Interviewer: How does a nanobody grip a site where aromatic and greasy side chains lie beside acidic and basic ones? The target is an M48 family peptidase from Planctomycetota.

Target sequence: MRETIATWLGSFALDPVLRTHAVEVFTALPEPVRRDLMDDPAFVICDIAAGPDALAEVPVGLPQPGRGARSVALKRTLIRRPAAFVRWVIAHELAHAHLRNEGREPGEDPERAADALAAEWGYPRP

Starting nanobody: QVQLQESGGGLVQAGGSLRLSCAASGSILIIFVADWDRQAPGKQRELVATIGVMAKTRYADSVKGRFTISRDNAKNTVYLQMNSLKPEDTAVYYCNALILLRSGQLGRYWGQGTQVTVSS

Computed backbone of the complex, before any changes:
């Protein structure tokens, strides 16, 4: 399981520190959630360069309905943050992706829904 | 910058086959996800097939078993093999892809489309 997750995450462009945290978060997910994301060909997790202002605001739009999960683009500067914060960021973004795949479109408060789900997985908002 | 160019369309009789190509050019680091869409006259654009990393795929029910999406990462090219073609497959076929550039920019890009016409 863990080795399969690490191999799959290796197919994305992730800094080794972020990849390590992502392996931990994916390992902790409930199995149905993990399968939902790992089996979704449209799901992507990568890091982006913390560079000129244009690169810091790379627009990663939400996929059209029926095109799978929301992409997760992590800022590479996260490697300098405490482990708990980085893992919460990853879990929070995975919660958004899973809620979208379930067809639970952003309700009145999508950030609150993502926080609640990430907390349920063991990653409460710091 | 990044351009996607479809090719391989044309006129074919029902029961025939075509292979579409979508070649991506530019300073590409990795193509994460690619889709083939189609749009028939008077209809909305629909998703036909998706391919992600590690060759994971998904197909529309209407083409499952007849169409195969594939990719060649060395050539930055995505393919759609279309077998057992039917007149209702007549449409303009578009590719699009989620691409990470060598600059570190992440974006989604679309091609201009290629016409497929299936006659009885």
């Amino acid at each position: 399981m863990r080795e399969t997750i690490a191999t799959w995450l290796g197919s994305f462009a992730l800094d080794p520190v972020l990849r390590t945290h992502a392996v931990e978060v994916f390992t902790a997910l409930p199995e149905p959630v993990r399968r939902d994301l790992m089996d979704d060909p449209a799901f992507v997790i990568c890091d982006i360069a913390a560079g000129p202002d244009a690169l810091a605001e790379v627009p990663v739009g939400l996929p059209q309905p029926g095109r799978g999960a929301r992409s997760v683009a992590l800022k590479r500067t996260l490697i300098r943050r405490p482990a708990a914060f980085v893992r919460w960021v990853i879990a929070h973004e995975l919660a958004h992706a899973h809620l979208r795949n379930e067809g639970r479109e952003p309700g009145e408060d999508p950030e609150r829904a993502a926080d609640a789900l990430a907390a349920e997985w063991g990653y409460p908002r710091p | 910058q990044v351009q996607l160019q479809e090719s391989g369309g044309g006129l074919v009789q029902a029961g025939g086959s075509l292979r579409l190509s979508c070649a991506a050019s530019g300073s590409i680091l990795i193509i994460f996800v690619a889709d083939w869409d189609r749009q028939a006259p008077g209809k909305q654009r629909e998703l036909v097939a998706t391919i992600g990393v590690m060759a994971k795929t998904r197909y529309a029910d209407s083409v499952k078993g007849r169409f195969t999406i594939s990719r060649d990462n060395a050539k930055n090219t995505v393919y759609l093999q279309m077998n057992s073609l039917k007149p209702e497959d007549t449409a303009v076929y578009y590719c699009n892809a989620l691409i990470l550039l060598r600059s570190g920019q992440l974006g989604r890009y679309w091609g201009q489309g290629t016409q497929v016409t299936v006659s009885s």

Designer: It has to cover nonpolar surface without stranding charges. The structures and outcomes discussed here all come from computation, not measurement. Numbering runs sequentially along each chain, not by an antibody scheme.

At the start, the binder's Phe32 lies against target Phe12, Val44 and Cys46. Binder Asp35 and Asp37 form salt bridges with target Arg67, and binder Arg58 forms one with target Asp40.

Interviewer: Does Phe32Lys+Arg58Ser leave the binder's affinity intact?

Designer: No, predicted affinity drops sharply, and no reliable bound pose emerges. In CDR1, a charge replaces the ring that covers target Phe12, Val44 and Cys46. In CDR2, the arginine that pairs with target Asp40 is gone. Either could hurt, and this round cannot separate them.

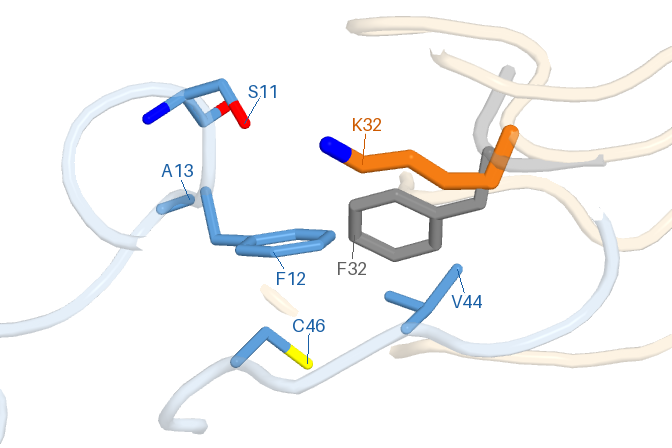
Phe32Lys near target Phe12, Val44 and Cys46, with the old side chain gray, the new one orange and target residues blue. Only one of the repeated predictions is pictured each time, with dashes for its possible hydrogen bonds; some don't hold up in repeat predictions, and the text doesn't count them.

Interviewer: Is Leu98Ile expected to keep, gain or lose binding?

Designer: It is likely to lose a great deal. Leu98 in CDR3 rests on target Val44, whereas the variant cannot be placed with confidence. Isoleucine is just as greasy but branches nearer the backbone, so I infer that shape matters here.

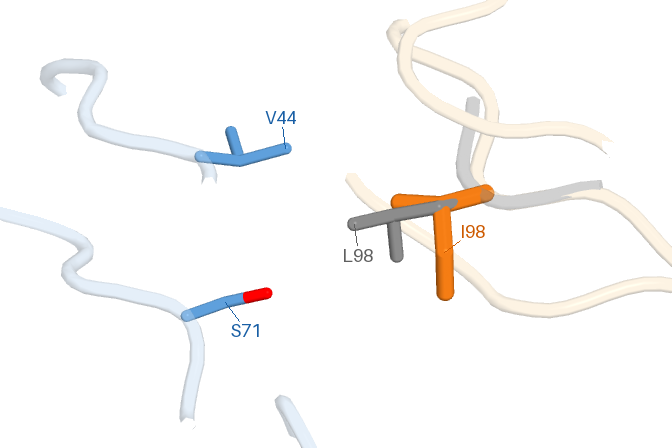
Leu98Ile, overlaid on the earlier design's pose, with target Val44 and Ser71.

Interviewer: Rank Asn96Lys against the starting design. Which binds more strongly?

Designer: The starting design, by a wide predicted margin. Asn96, at the base of CDR3, only grazes target Arg67, and the variant has no convincing pose. A positive charge might repel that arginine or compete for the binder's aspartates.

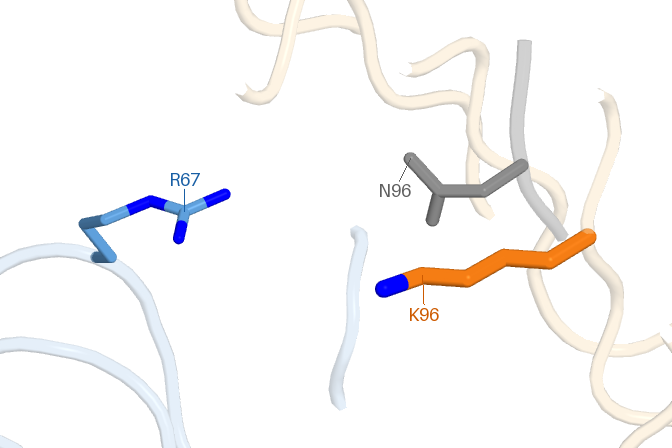
Asn96Lys beside target Arg67.

Interviewer: Evaluate Arg58Ser alone: better binder, worse or equivalent?

Designer: Far worse in the prediction, with no dependable pose. Arg58 both pairs with target Asp40 and lies against Pro41, and serine has neither the charge nor the reach. This substitution is damaging by itself, which leaves the separate effect of Phe32Lys unknown.

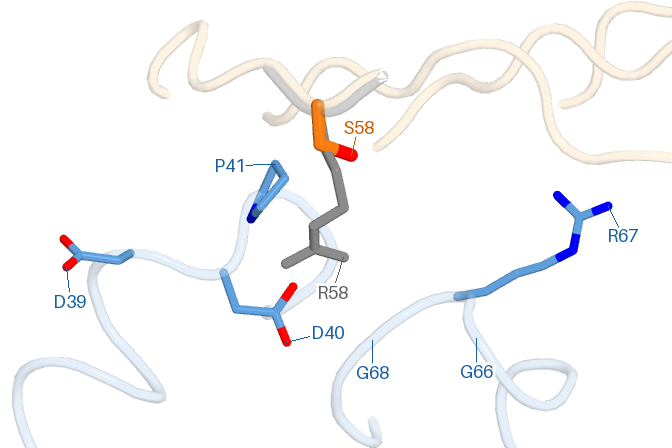
Arg58Ser, overlaid on the earlier design's pose, with target Asp39, Asp40 and Pro41.

Interviewer: Does affinity survive Gln105Ser?

Designer: No, computed affinity falls steeply. Gln105 in CDR3 has no consistent contact with the target, yet the variant's placement becomes uncertain. The contacts don't explain this result.

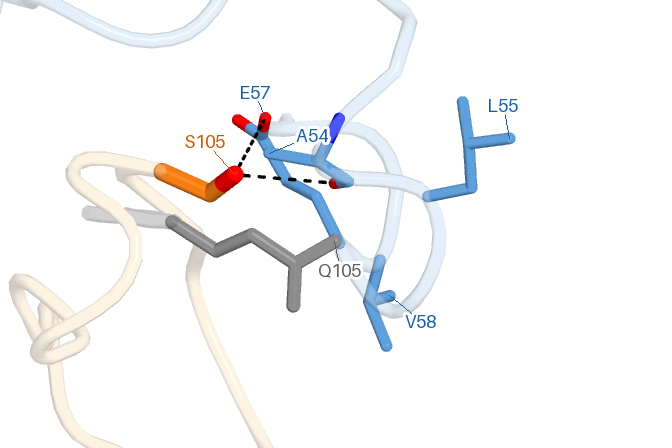
Gln105Ser with target Ala54, Leu55, Glu57 and Val58.

Interviewer: Should Ile30Lys+Val53Thr keep, gain or lose binding?

Designer: It is likely to gain, and it becomes the best design so far. In CDR1, Ile30 has no lasting contact, while Lys30 hydrogen-bonds to the backbone of target Ser11. In CDR2, Val53 sits against target Ser11 and Phe12. Threonine, similar in shape but bearing a hydroxyl, keeps the Phe12 contact and hydrogen-bonds to Ser11. Both new bonds may help, but neither substitution can be credited alone.

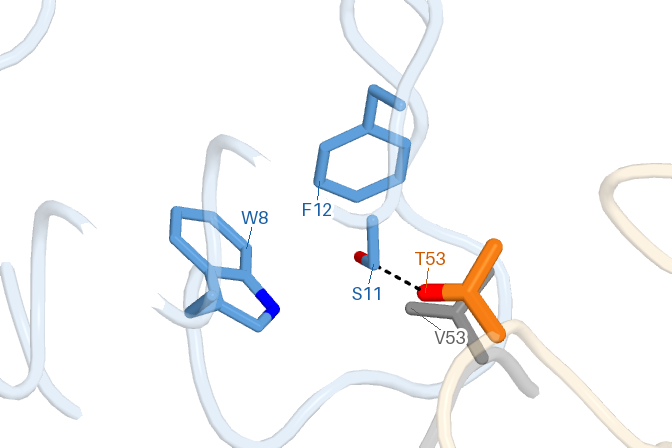
Val53Thr with target Trp8, Ser11 and Phe12.

Interviewer: With that pair carried forward, how does Arg108Lys rank against the best design so far?

Designer: The design with arginine is predicted to bind more strongly. Arg108 in CDR3 brushes target Gly61, and lysine instead brushes Pro59 and Val60. The charge is unchanged, and such faint contacts offer no clear reason for the loss.

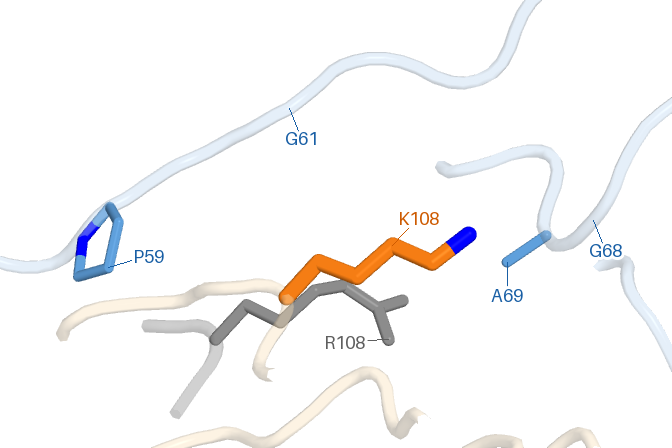
Arg108Lys near target Pro59 and Gly61.

Interviewer: Is Lys30Thr+Thr53Phe better, worse or equivalent?

Designer: Much worse, as modelled, and without a trustworthy pose. Both side chains that hydrogen-bond to target Ser11 are replaced. Threonine may be too short at binder position 30, and phenylalanine may crowd target Phe12 from position 53, but the blame cannot be divided.

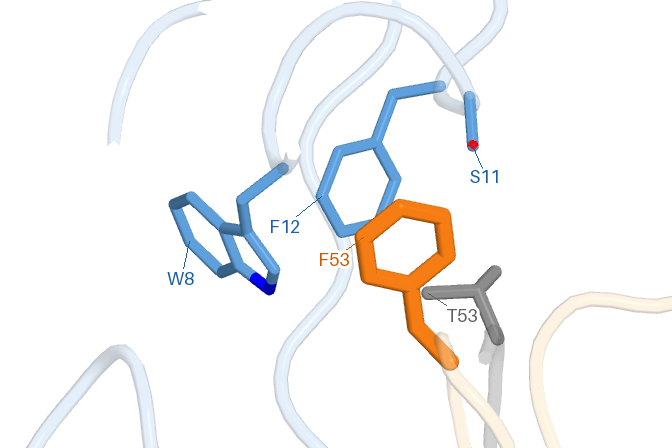
Thr53Phe with target Trp8, Ser11 and Phe12.

Interviewer: Does Thr53Ser leave affinity intact?

Designer: No, predicted affinity drops a long way. Threonine bonds to target Ser11 and presses on Phe12, while serine only skims both. A hydroxyl alone seems insufficient. Threonine's methyl group probably supplies packing and helps hold the hydroxyl in position.

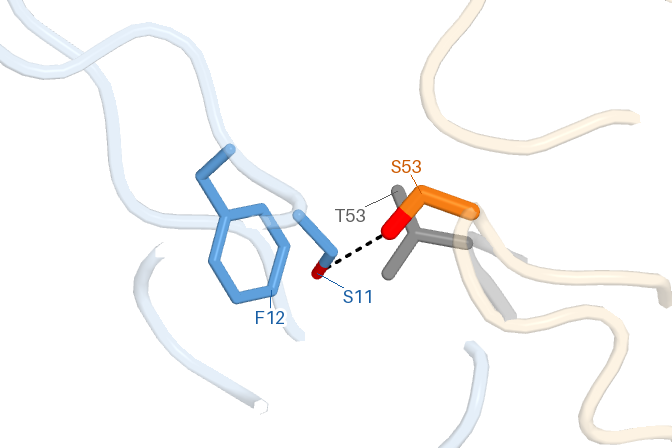
Thr53Ser beside target Ser11 and Phe12.

Interviewer: Would you expect Phe32Tyr to keep, gain or lose binding?

Designer: It is likely to lose binding. In the best design so far, Phe32 contacts target Phe12, Ala13, Val44 and Cys46. Tyrosine keeps Phe12 and Val44 and hydrogen-bonds to the Ala13 backbone, but no longer packs against Ala13 or Cys46. The new bond apparently fails to repay the lost nonpolar fit.

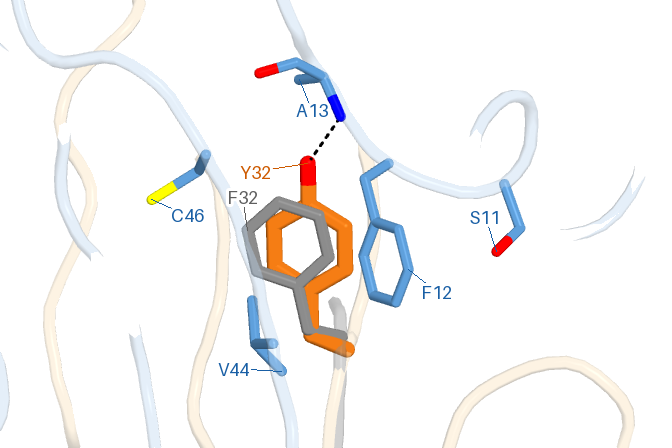
Phe32Tyr among target Phe12, Ala13, Val44 and Cys46.

Interviewer: Which binds more strongly, Gly104Ser or the best design so far?

Designer: The variant is predicted to be stronger, so Ser104 is carried forward. Glycine at this CDR3 position hardly reaches target Ile48 and Ala49, whereas serine settles against Ala49. A side chain adds contact surface and may also make the loop less floppy.

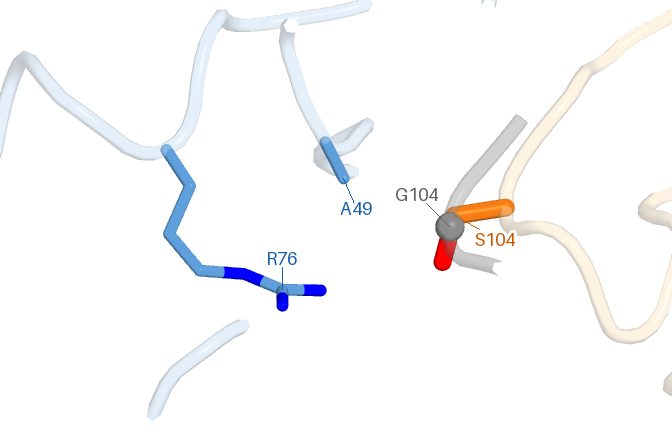
Gly104Ser with target Ala49 and Arg76.

Interviewer: Evaluate Thr50Tyr: better, worse or equivalent?

Designer: A far worse binder, by prediction. Thr50 in CDR2 sits against target Pro41, and the tyrosine variant finds no well-defined pose. A large ring probably cannot fit where the two surfaces already meet.

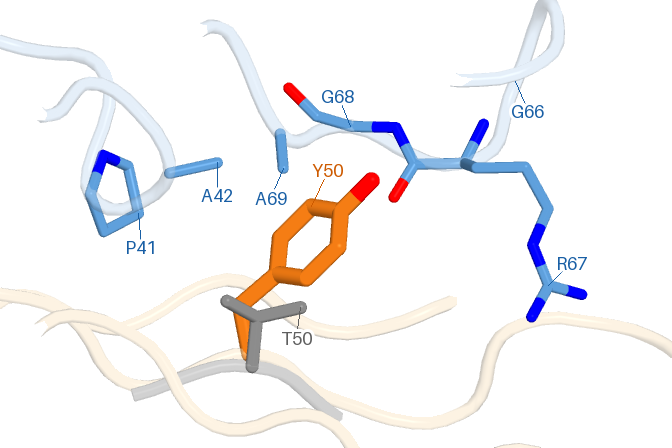
Thr50Tyr near target Pro41, Ala42 and Arg67.

Interviewer: Does Ser104Asp preserve affinity?

Designer: Yes, predicted affinity is about the same, so serine stays. Where serine rests on target Ala49, aspartate contacts Ile48, hydrogen-bonds to the Ala49 backbone and forms a salt bridge with Arg76. Elsewhere, binder Lys56 loses a hydrogen bond to the backbone of target Met38, and binder Leu106 loses contact with target Cys46. The gains and losses may cancel.

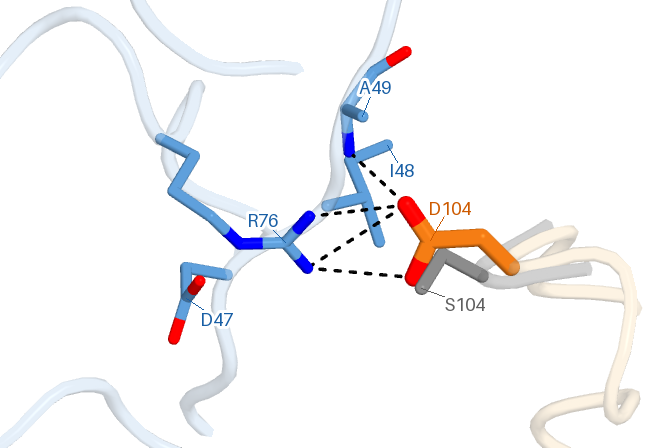
Ser104Asp with target Ile48, Ala49 and Arg76.

Interviewer: Is Leu106Ile likely to keep, gain or lose binding?

Designer: It is expected to lose heavily. Leu106 in CDR3 spans target Cys46 and Pro59, but isoleucine holds only Cys46. Binder Ser104 also loses its packing against target Ala49, although binder Thr50 picks up target Ala42. Moving the branch point seems to unsettle the neighbouring stretch of loop.

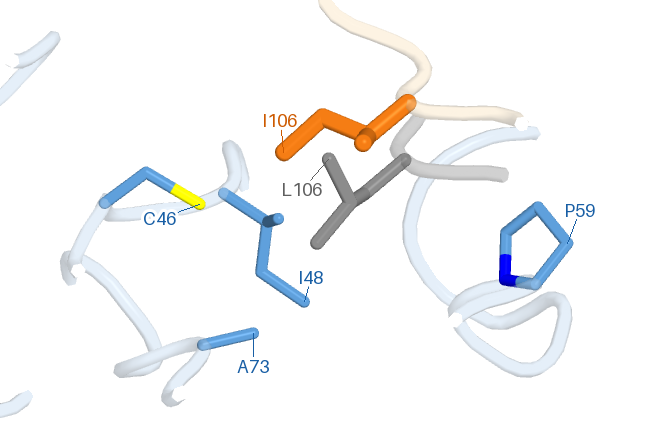
Leu106Ile among target Cys46, Ile48, Pro59 and Ala73.

Interviewer: Rank Ala34Tyr against the best design so far.

Designer: The variant appears stronger in the prediction, and Tyr34 is kept. Neither residue at this CDR1 position makes a steady target contact. However, binder Lys30 now lies against target Phe12, and binder Thr50 against target Ala42. The effect looks indirect, perhaps because the larger side chain braces the binding loops.

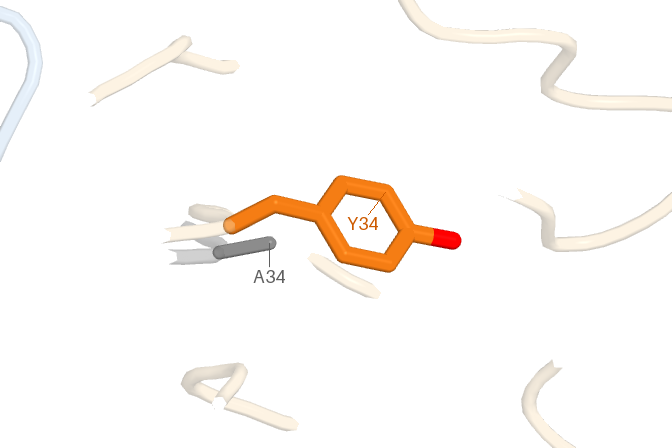
Ala34Tyr, with no target residue close enough to be drawn.

Interviewer: How do you judge Thr57Asn+Leu106Thr: better, worse or equivalent?

Designer: Far worse, as computed, with no credible pose. Thr57 in CDR2 only grazes target Pro41, while Leu106 covers target Cys46 and Pro59. Given the isoleucine result, I suspect the shorter, more polar residue at 106, but the pair doesn't isolate it.

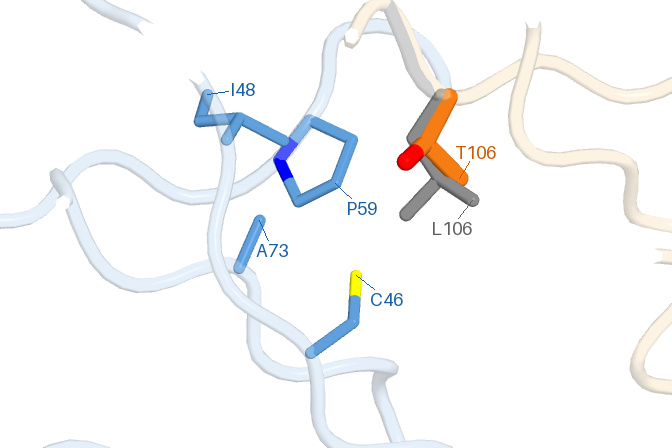
Leu106Thr, overlaid on the earlier design's pose, with target Cys46 and Pro59.

Interviewer: Does Ser104Gln leave affinity intact?

Designer: Yes, modelled affinity is about level, and serine is retained. By now Ser104 touches target Ala49 and hydrogen-bonds to its backbone and to target Arg76. Glutamine keeps both partners, bonding to Ala49 backbone to backbone, while binder Thr50 loses target Ala42. A bond between backbones needs no particular side chain, which may help explain the tolerance.

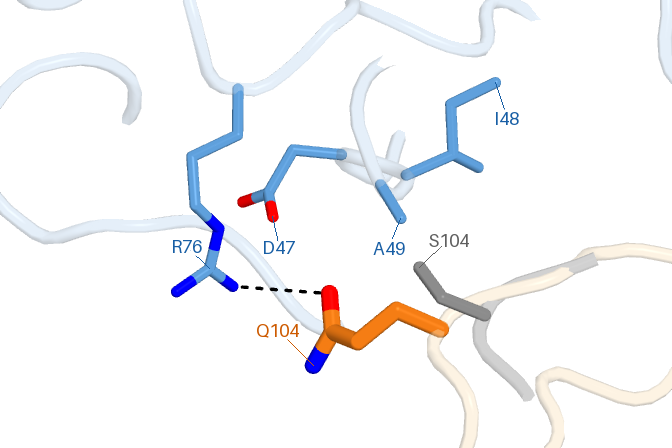
Ser104Gln with target Ile48, Ala49 and Arg76.

Interviewer: Which design is best overall?

Designer: The one carrying Ile30Lys+Ala34Tyr+Val53Thr+Gly104Ser. It is predicted to bind far better than the start, and its interface is modelled with confidence.

Final sequence: QVQLQESGGGLVQAGGSLRLSCAASGSILKIFVYDWDRQAPGKQRELVATIGTMAKTRYADSVKGRFTISRDNAKNTVYLQMNSLKPEDTAVYYCNALILLRSSQLGRYWGQGTQVTVSS

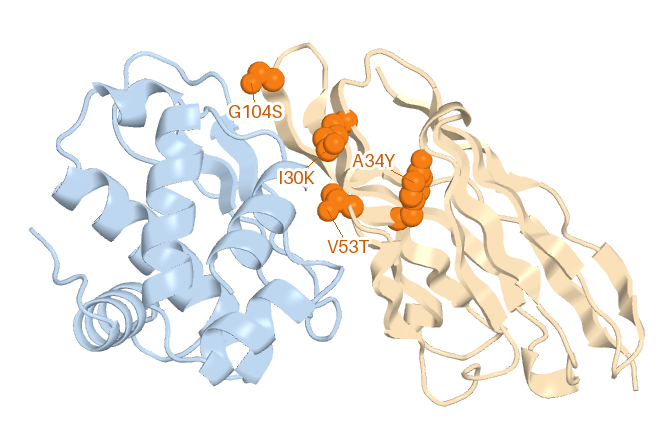
The final complex, with the target pale blue, the binder pale orange and the side chains that differ from the start as orange spheres.

Interviewer: What does this target want from a binder?

Designer: The predictions favor closely fitted nonpolar side chains at the centre: binder Phe32 on target Phe12, Ala13, Val44 and Cys46, Leu98 on target Val44, and Leu106 on target Cys46 and Pro59. They also favor binder Arg58 opposite target Asp40 and a compact Thr50 against target Pro41. Binder Asp37 and Lys56 pair with target Arg67 and Asp39 respectively, though no substitution tests them.

Around target Ser11, they favor binder Lys30 and Thr53 together. At binder position 104, serine beats glycine, and polar aspartate or glutamine does about as well as serine. Binder Tyr34, Gln105 and Arg108 are preferred over the alternatives tried, despite little or no direct contact.

In the binder, the predictions argue against isoleucine at 98 or 106, tyrosine at 32 or 50, serine at 53 or 58, and lysine at 96 near target Arg67. At this site, even a swap between isomers can cost much of the predicted binding.